Nanobody variants against ribonuclease VapC

Target, ribonuclease VapC from an Actinomycetes bacterium: MTCVIDASLMVSYLIRDENSDLADPIVWNQATTVSHVPSLWLYEIASAFRLAELRKRITEEDTQIAMQGLKIMMVDHHHPSTESILEISRQTGLTVYDASYIALCLRDDLPLATLDKKLRSAAIELGIKVLV

Starting nanobody, numbered sequentially along the chain: QVQLQESGGGLVQAGGSLRLSCAASGRDLNIYEMGWFRQAPGTEREFVAAINWVLGWKYYADSVKGRFTISIDKAKNTVYLQMNSLKPEDTAVYYCAAKDIDDSTSNNLYWGQGTQVTVSS

Modelled complex:
């Protein structure tokens, strides 16, 4: 129910790709609860939208509609400590950006919603429940 | 605030068809997405299908792909689920759900009361 939600999963929900059929039901389940994210999450989403526009996968109008879907989510932004992010990055081999998701899950004892295989594997190894 | 009214459930033999309807009503409706979920006794509610209201993108659970078709009539604020080639494992209560964007509350997800679908072998 309450979870840390990966930006890439949210993007798959907001704009159509090959993972959207898996992402859609997960985001539906989050609509009644607060989702938790690291501070860079909105920048990751914005970057994904802009890249999709540049590659002509979506139009600016599509982005406006996707932004409406983002607006209806209840999201809390968090700042895990730089120390914990670095420790996890070193331990797992994840980027510091991906490690921030793990750091948040461990700090607040939250499950992780992600379709990223590398992030999923690291979460499972550290005892974090993964919802996908 | 959104109210959802489902109809079209019932008893059907395996291989048969049913069409579910769900009409949305309320003040200042601004639907983002509508969908169908189902729940059999002793199981968790599972996703069946959804449709983005503006973009028309459709989503299906693997278990229903090729058999079920979701569609909308925007003028009536209604979503449909055409269920073909029904199997006994499709037996469940089917719930309509809607996400509305014209609500400043913490909950933009609305559910119908459910309609029973029973597929006999």
């Amino acid at each position: 129910m309450t979870c840390v939600i990966d930006a890439s999963l949210m993007v798959s929900y907001l704009i159509r790709d090959e993972n959207s059929d898996l992402a859609d039901p997960i985001v539906w389940n989050q609509a009644t609860t607060v989702s938790h994210v690291p501070s860079l999450w909105l920048y990751e989403i914005a970057s994904a939208f802009r890249l999709a526009e540049l590659r002509k996968r979506i139009t600016e109008e599509d982005t406006q509609i996707a932004m409406q879907g983002l607006k209806i989510m209840m999201v809390d932004h968090h700042h895990p400590s730089t120390e914990s992010i670095l420790e996890i990055s070193r331990q797992t081999g994840l980027t510091v950006y991906d490690a921030s998701y793990i750091a948040l899950c461990l700090r607040d004892d939250l499950p992780l919603a992600t379709l990223d295989k590398k992030l999923r594997s690291a979460a499972i190894e550290l005892g974090i429940k993964v919802l996908v | 605030q959104v109210q959802l009214q489902e109809s079209g459930g019932g008893l059907v033999q395996a291989g048969g068809s049913l069409r579910l309807s769900c009409a949305a009503s309320g003040r200042d409706l601004n639907i983002y997405e509508m969908g169908w979920f189902r729940q059999a006794p002793g199981t968790e509610r599972e996703f069946v299908a959804a449709i983005n209201w503006v973009l028309g993108w459709k989503y299906y659970a693997d278990s229903v792909k090729g058999r079920f078709t979701i569609s909308i009539d925007k003028a009536k604020n209604t979503v449909y689920l055409q269920m073909n080639s029904l199997k006994p494992e499709d037996t469940a209560v089917y719930y309509c759900a809607a996400k509305d964007i014209d609500d400043s509350t913490s909950n933009n997800l609305y559910w119908g009361q459910g309609t029973q679908v029973t597929v006999s072998s």

All structures and binding changes described here come from computational prediction, not from laboratory measurement.

The first variant combines Tyr32Phe in CDR1, Trp57Asn in CDR2 and Ile101Leu in CDR3. Predicted binding is far weaker, and the starting sequence remains the working design. There, binder Tyr32 lies against target Tyr13, Ile65, Gln68 and Gly69, Trp57 covers target Ile15 and Arg16, and Ile101 meets target Gln68 and Ile72. The variant cannot be placed reliably on the target. Losing the broad tryptophan ring is a plausible cost, but the three changes cannot be separated.

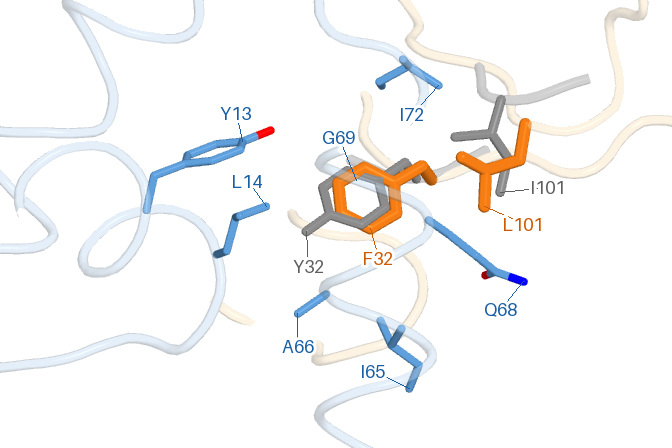
Tyr32Phe and Ile101Leu near target Tyr13, Ile65, Gln68, Gly69 and Ile72, with old side chains in gray, new ones in orange and target residues in blue. Here and below, any dashes link polar atoms that lie close in one sampled model; only those that persist from model to model count as bonds in the text.

With Glu33Met in CDR1, predicted affinity falls. Binder Glu33 sits close to the like charge of target Asp24, but it also hydrogen bonds to target Tyr13 and Trp28. Methionine keeps only the nonpolar contact with Trp28, and the binder shifts on the target. The hydrogen bonds appear to be worth more than relief from the repulsion, and Glu33 stays.

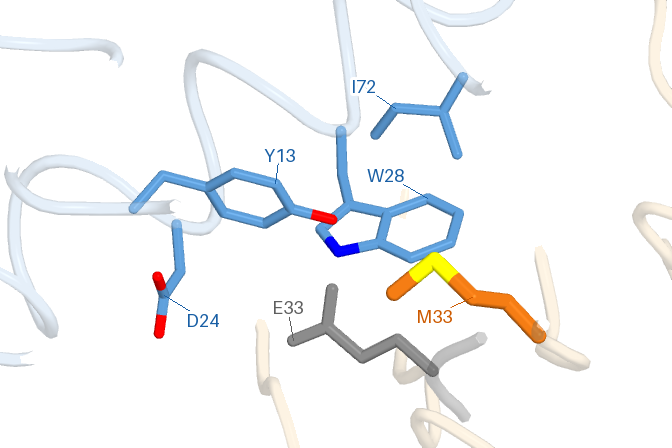
Glu33Met with target Tyr13, Asp24, Trp28 and Ile72.

Tyr32Asp, Tyr59Trp in CDR2 and Ser106Ala in CDR3 together make a much poorer predicted binder and are dropped. In the working design, Tyr59 rests on target Arg16, Ser20 and Asp24, while Ser106 only grazes target Met74. The variant has no dependable binding position to inspect. Replacing the ring at binder position 32 with a small charged group could be costly, as could the added bulk at 59.

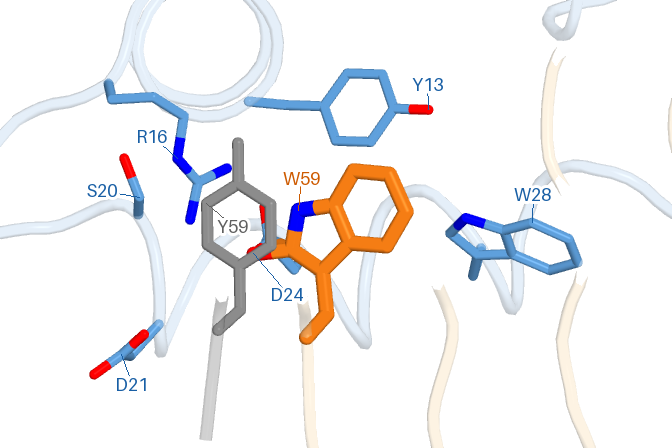
Tyr59Trp with target Arg16, Ser20, Asp21 and Asp24.

Leu109Phe, in CDR3, weakens predicted binding. Phenylalanine touches the same target residues as leucine: Trp28, Ala31 and Thr32. Elsewhere, binder Tyr32 loses contact with target Tyr13, and binder Lys58 loses its backbone hydrogen bond to target Arg16. The larger ring may disturb the seating of the binder without reaching anything new, so leucine is retained.

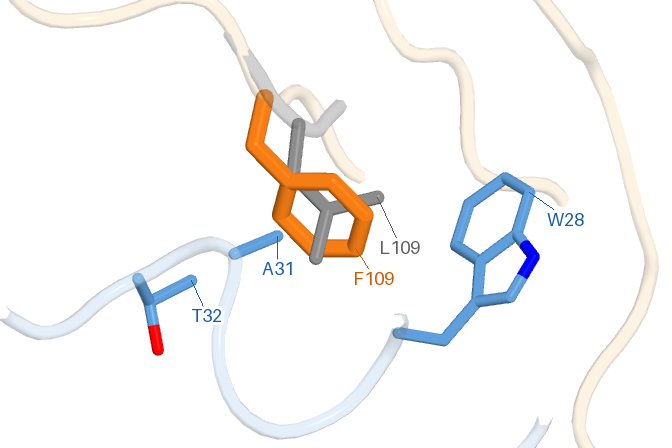
Leu109Phe with target Trp28, Ala31 and Thr32.

For Lys99Arg with Leu109Asn, both in CDR3, predicted affinity falls sharply. Arginine reproduces the lysine's hydrogen bond to target Tyr13 and its contacts with target Trp28 and Ile72. Asparagine hydrogen bonds to the backbone of target Ala31 but gives up Trp28 and Thr32, and binder Glu33 also loses its hydrogen bond to Trp28. Poorer coverage of that tryptophan is a likely cause, though either change could contribute. Neither is kept.

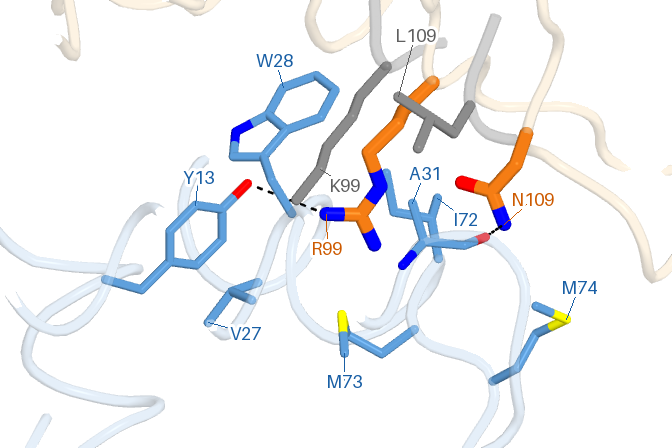
Lys99Arg and Leu109Asn with target Tyr13, Trp28, Ala31 and Ile72.

Asn52Arg in CDR2 gives stronger predicted binding. The short asparagine only brushes target Ile65. Arginine reaches target Tyr13 and Leu14, lies against them, hydrogen bonds to their backbone and forms a salt bridge with target Asp24. Binder Tyr32 and Leu55 also gain contact with target Ala66, although the bond from binder Lys58 to target Arg16 goes. A long, positive side chain seems well suited to these backbone groups and the nearby acid. Arg52 enters the working design.

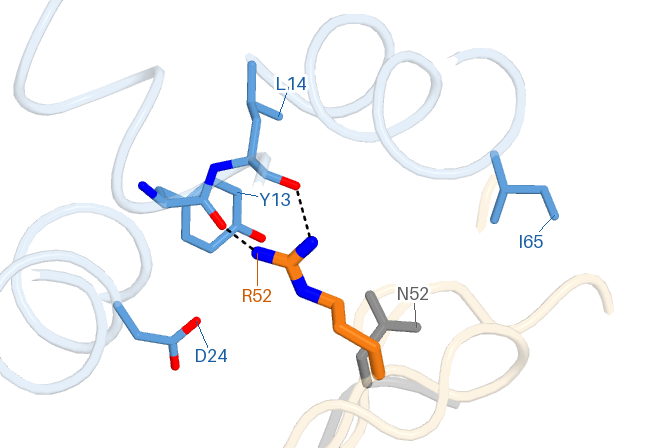
Asn52Arg with target Tyr13, Leu14, Asp24 and Ile65.

Asp103Arg in CDR3 leaves predicted affinity about the same. The aspartate is only marginally in contact with target Lys71, and the arginine finds no consistent partner. Reversing the charge probably matters little this far toward the rim. The working design is unchanged.

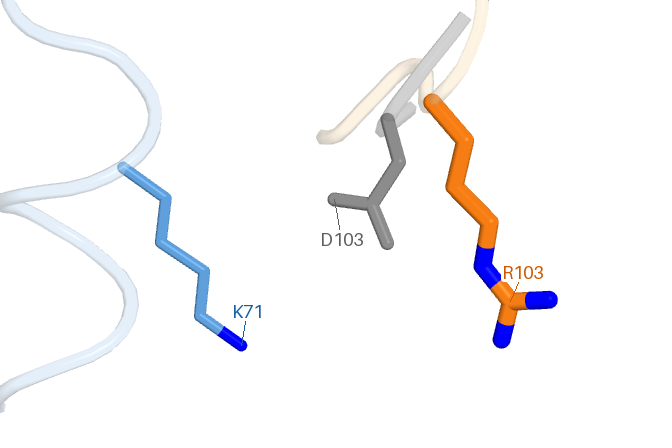
Asp103Arg with target Lys71.

The next variant carries Tyr32Ile and Gly35Arg in CDR1, along with Leu109Ile. It is a far poorer predicted binder and is set aside. In the working design, Tyr32 spans target Tyr13, Ala66, Gln68, Gly69 and Ile72, while Gly35 just reaches target Trp28 and Leu109 lies against it. No trustworthy complex emerges for the variant. An arginine may not fit where glycine sat, and the branched isoleucines may fill their sites badly, but these remain guesses.

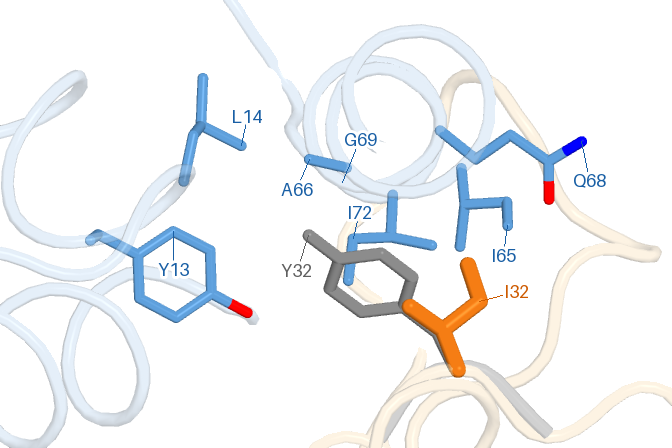
Tyr32Ile, laid onto the earlier design's pose, with target Tyr13, Ala66, Gln68, Gly69 and Ile72.

Predicted binding is weaker when Glu33Asp, Tyr59Leu and Asp103Leu are made together. Asp33 keeps the hydrogen bond to target Tyr13 and gains a salt bridge with target Arg16, but loses the hydrogen bond to target Trp28. Leu59 retains the tyrosine's partners and adds target Asp21, and Leu103 settles against target Lys71. Meanwhile binder Tyr32 leaves target Ala66, and binder Arg52 no longer lies against Tyr13. These losses may outweigh the new contacts at the edge, and all three changes are discarded.

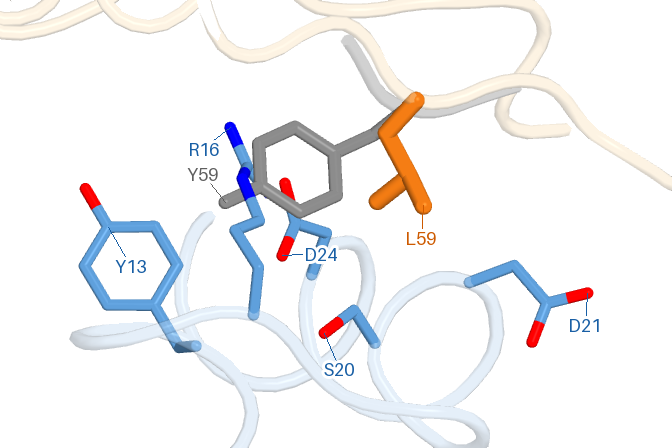
Tyr59Leu with target Arg16, Ser20, Asp21 and Asp24.

Tyr32Phe is now paired with Lys99Leu, and predicted affinity rises. Phe32 gives up target Ala66, including the hydrogen bond to its backbone, but stays against target Tyr13, Gln68, Gly69 and Ile72. Leu99 loses the lysine's hydrogen bond to Tyr13 and keeps target Trp28 and Ile72. Further along CDR3, Ser106 gains target Met74 and Asn108 bonds to the backbone of target Lys71. Plausibly, this greasy patch prefers nonpolar side chains, which spare the cost of burying a charge or hydroxyl. The credit cannot be divided, and both changes join the working design.

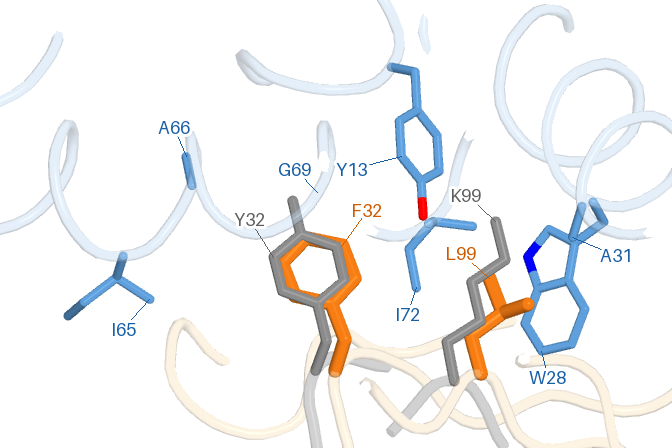
Tyr32Phe and Lys99Leu with target Tyr13, Trp28, Gly69 and Ile72.

Leu99Arg yields a poorer predicted binder. Arginine still touches target Trp28 and Ile72 and adds Ala31, but it brings a charge to this hydrophobic site without forming a salt bridge. Binder Ile101 and Asn108 both lose their hold on target Lys71. The result supports a preference for a nonpolar residue here, and Leu99 stays.

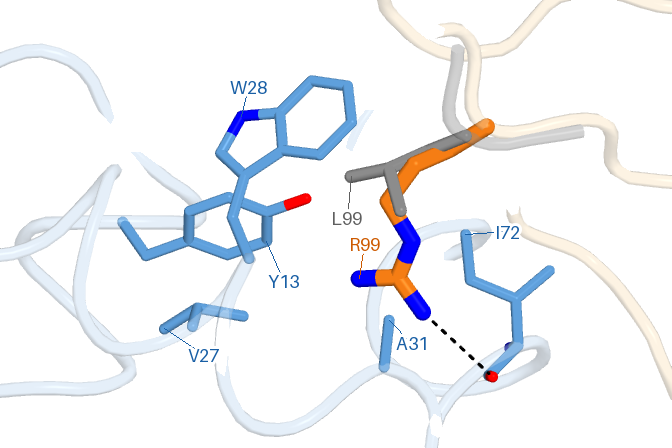
Leu99Arg with target Tyr13, Trp28, Ala31 and Ile72.

Asp103Arg, tried on the current working design, makes no real difference to predicted binding. Both side chains merely skim target Lys71, and the contacts gained and lost elsewhere apparently balance. The change is not adopted.

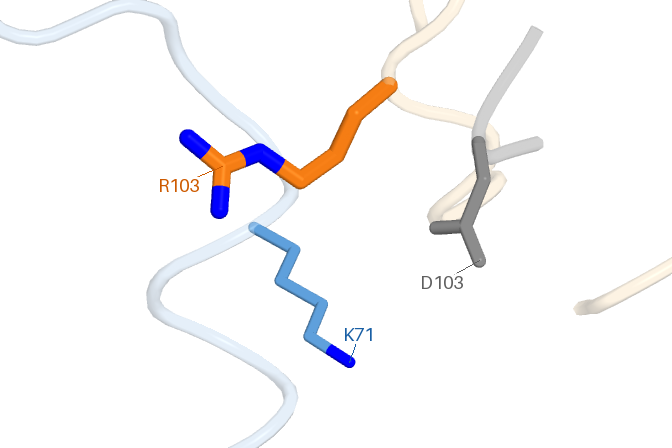
Asp103Arg beside target Lys71.

With Trp57Arg and Leu99Ile, predicted binding is much weaker. Arg57 loses the tryptophan's contact with target Ile15 and puts a positive charge next to target Arg16. Ile99 keeps target Trp28 and Ile72, but the binder moves, and its Phe32 comes away from target Tyr13 and Ile72. Repulsion and lost surface at position 57 are the likelier explanation, though the isoleucine is not tested alone. Both changes are dropped.

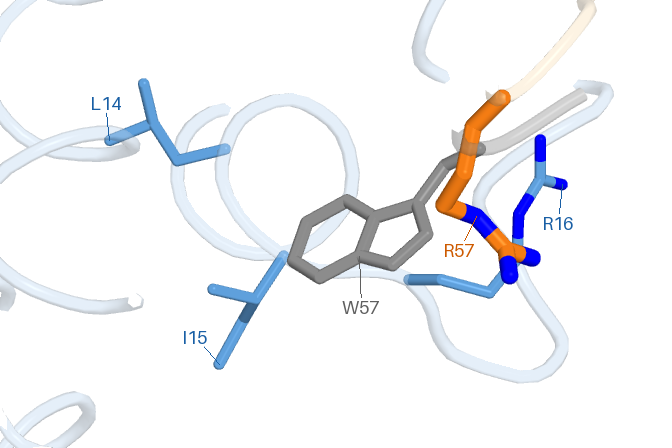
Trp57Arg with target Leu14, Ile15 and Arg16.

Arg52Lys and Leu55Tyr, both in CDR2, leave predicted affinity essentially level. Lysine bonds to the backbone of target Tyr13 and pairs with target Asp24, much as arginine did when introduced. Tyr55 keeps target Ile65 but loses Asp62 and Ala66, and framework Tyr60 and Lys65 of the binder lose contacts with target Asp21. Either long, positive residue seems able to serve at 52, though the two changes could be offsetting each other. The working design keeps Arg52 and Leu55.

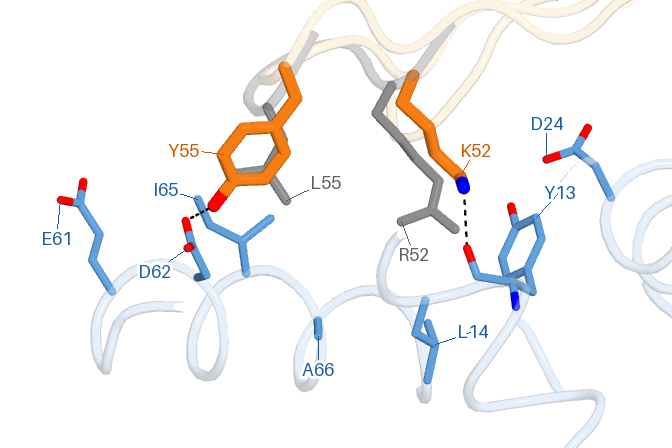
Arg52Lys and Leu55Tyr with target Tyr13, Asp24, Asp62, Ile65 and Ala66.

Leu109Trp causes a large fall in predicted affinity and is not kept. Tryptophan stays against target Trp28 and gains a backbone hydrogen bond to target Ala31, but leaves target Thr32. Losses reach across the interface: binder Phe32 parts from target Gln68, and binder Leu55 from target Asp62. Taken with the phenylalanine result, this suggests that the site accommodates leucine better than an aromatic ring.

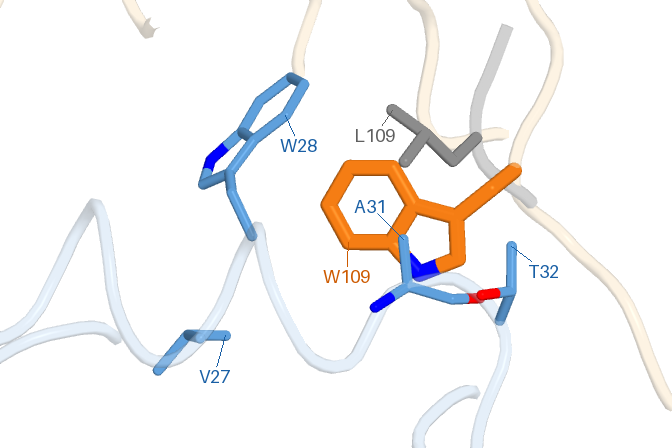
Leu109Trp with target Val27, Trp28, Ala31 and Thr32.

Phe32Arg, combined with Ala98Met and Asp103Glu in CDR3, gives far weaker predicted binding. Arg32 hydrogen bonds to target Tyr13 and keeps Gly69 and Ile72, but the ring's snug contact with Tyr13 and Gln68 is gone. Met98 reaches target Trp28 no better than alanine, and Glu103 has no stable partner. Swapping the ring for a charge is the most evident suspect, although methionine could also strain the loop. None is carried forward.

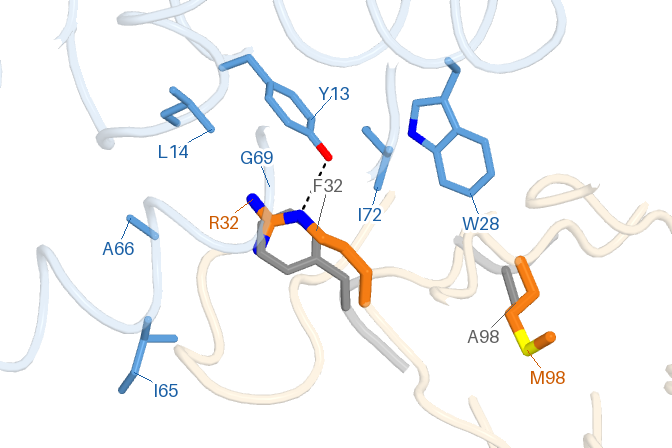
Phe32Arg and Ala98Met with target Tyr13, Trp28, Gly69 and Ile72.

Lys58Thr in CDR2, with Asp103Arg and Asn108Pro in CDR3, makes a better predicted binder. Thr58, like the lysine, only skirts target Arg16 and Asp21, and Arg103 stays at the fringe of target Lys71. Pro108 trades the asparagine's hydrogen bond to the Lys71 backbone for nonpolar contact with target Ile72, while binder Ser106 loses target Met74. Proline may also stiffen the loop. Since Asp103Arg alone had little effect, the gain more likely involves position 108 or 58, but neither is isolated. All three changes are kept.

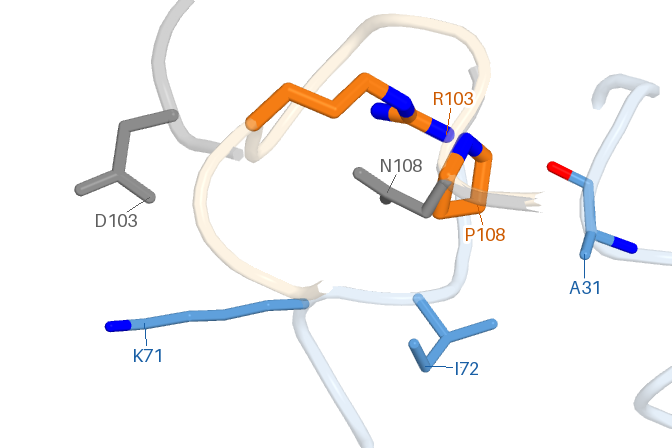
Asn108Pro and Asp103Arg with target Ala31, Lys71 and Ile72.

This variant is the best design overall. It carries Tyr32Phe, Asn52Arg, Lys58Thr, Lys99Leu, Asp103Arg and Asn108Pro, its interface is modelled with confidence, and its predicted binding is far stronger than that of the starting nanobody.

Final nanobody: QVQLQESGGGLVQAGGSLRLSCAASGRDLNIFEMGWFRQAPGTEREFVAAIRWVLGWTYYADSVKGRFTISIDKAKNTVYLQMNSLKPEDTAVYYCAALDIDRSTSNPLYWGQGTQVTVSS

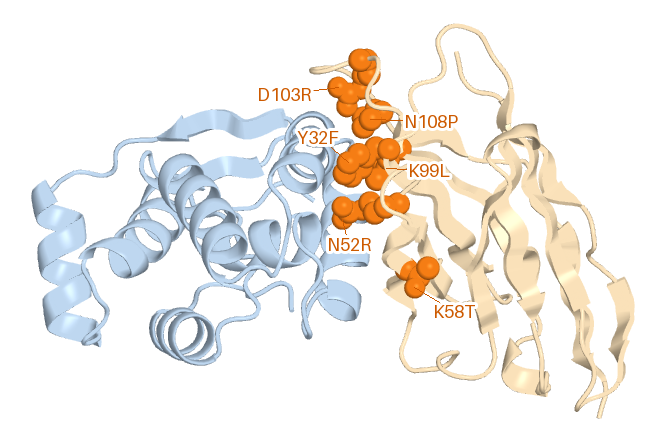
The whole final complex, with the target in pale blue, the binder in pale orange and the side chains that differ from the start as orange spheres.

The predictions favor a binder that covers the helical surface around target Tyr13, Trp28 and Ile72 with well-fitted nonpolar side chains. That means an aromatic ring at binder position 32, leucine at 99 and 109, and possibly proline at 108. Binder Phe37, Ala50 and Ala97 complete the surround of Trp28, and Val54 and Leu55 cover target Ile65. On the other flank, Trp57 and Tyr59 enclose target Arg16 and are best retained, though they were only ever changed in combination.

The favored polar residues have definite partners. Binder Glu33 hydrogen bonds to target Tyr13 and Trp28, and a long, positive side chain at 52 reaches the Tyr13 backbone and target Asp24. Position 103 appears tolerant of either charge. The predictions argue against aromatic bulk at 109, arginine at 99 and removing the hydrogen bonds at 33. Less directly, they disfavor charged or non-aromatic residues at 32 and a positive charge at 57, beside target Arg16.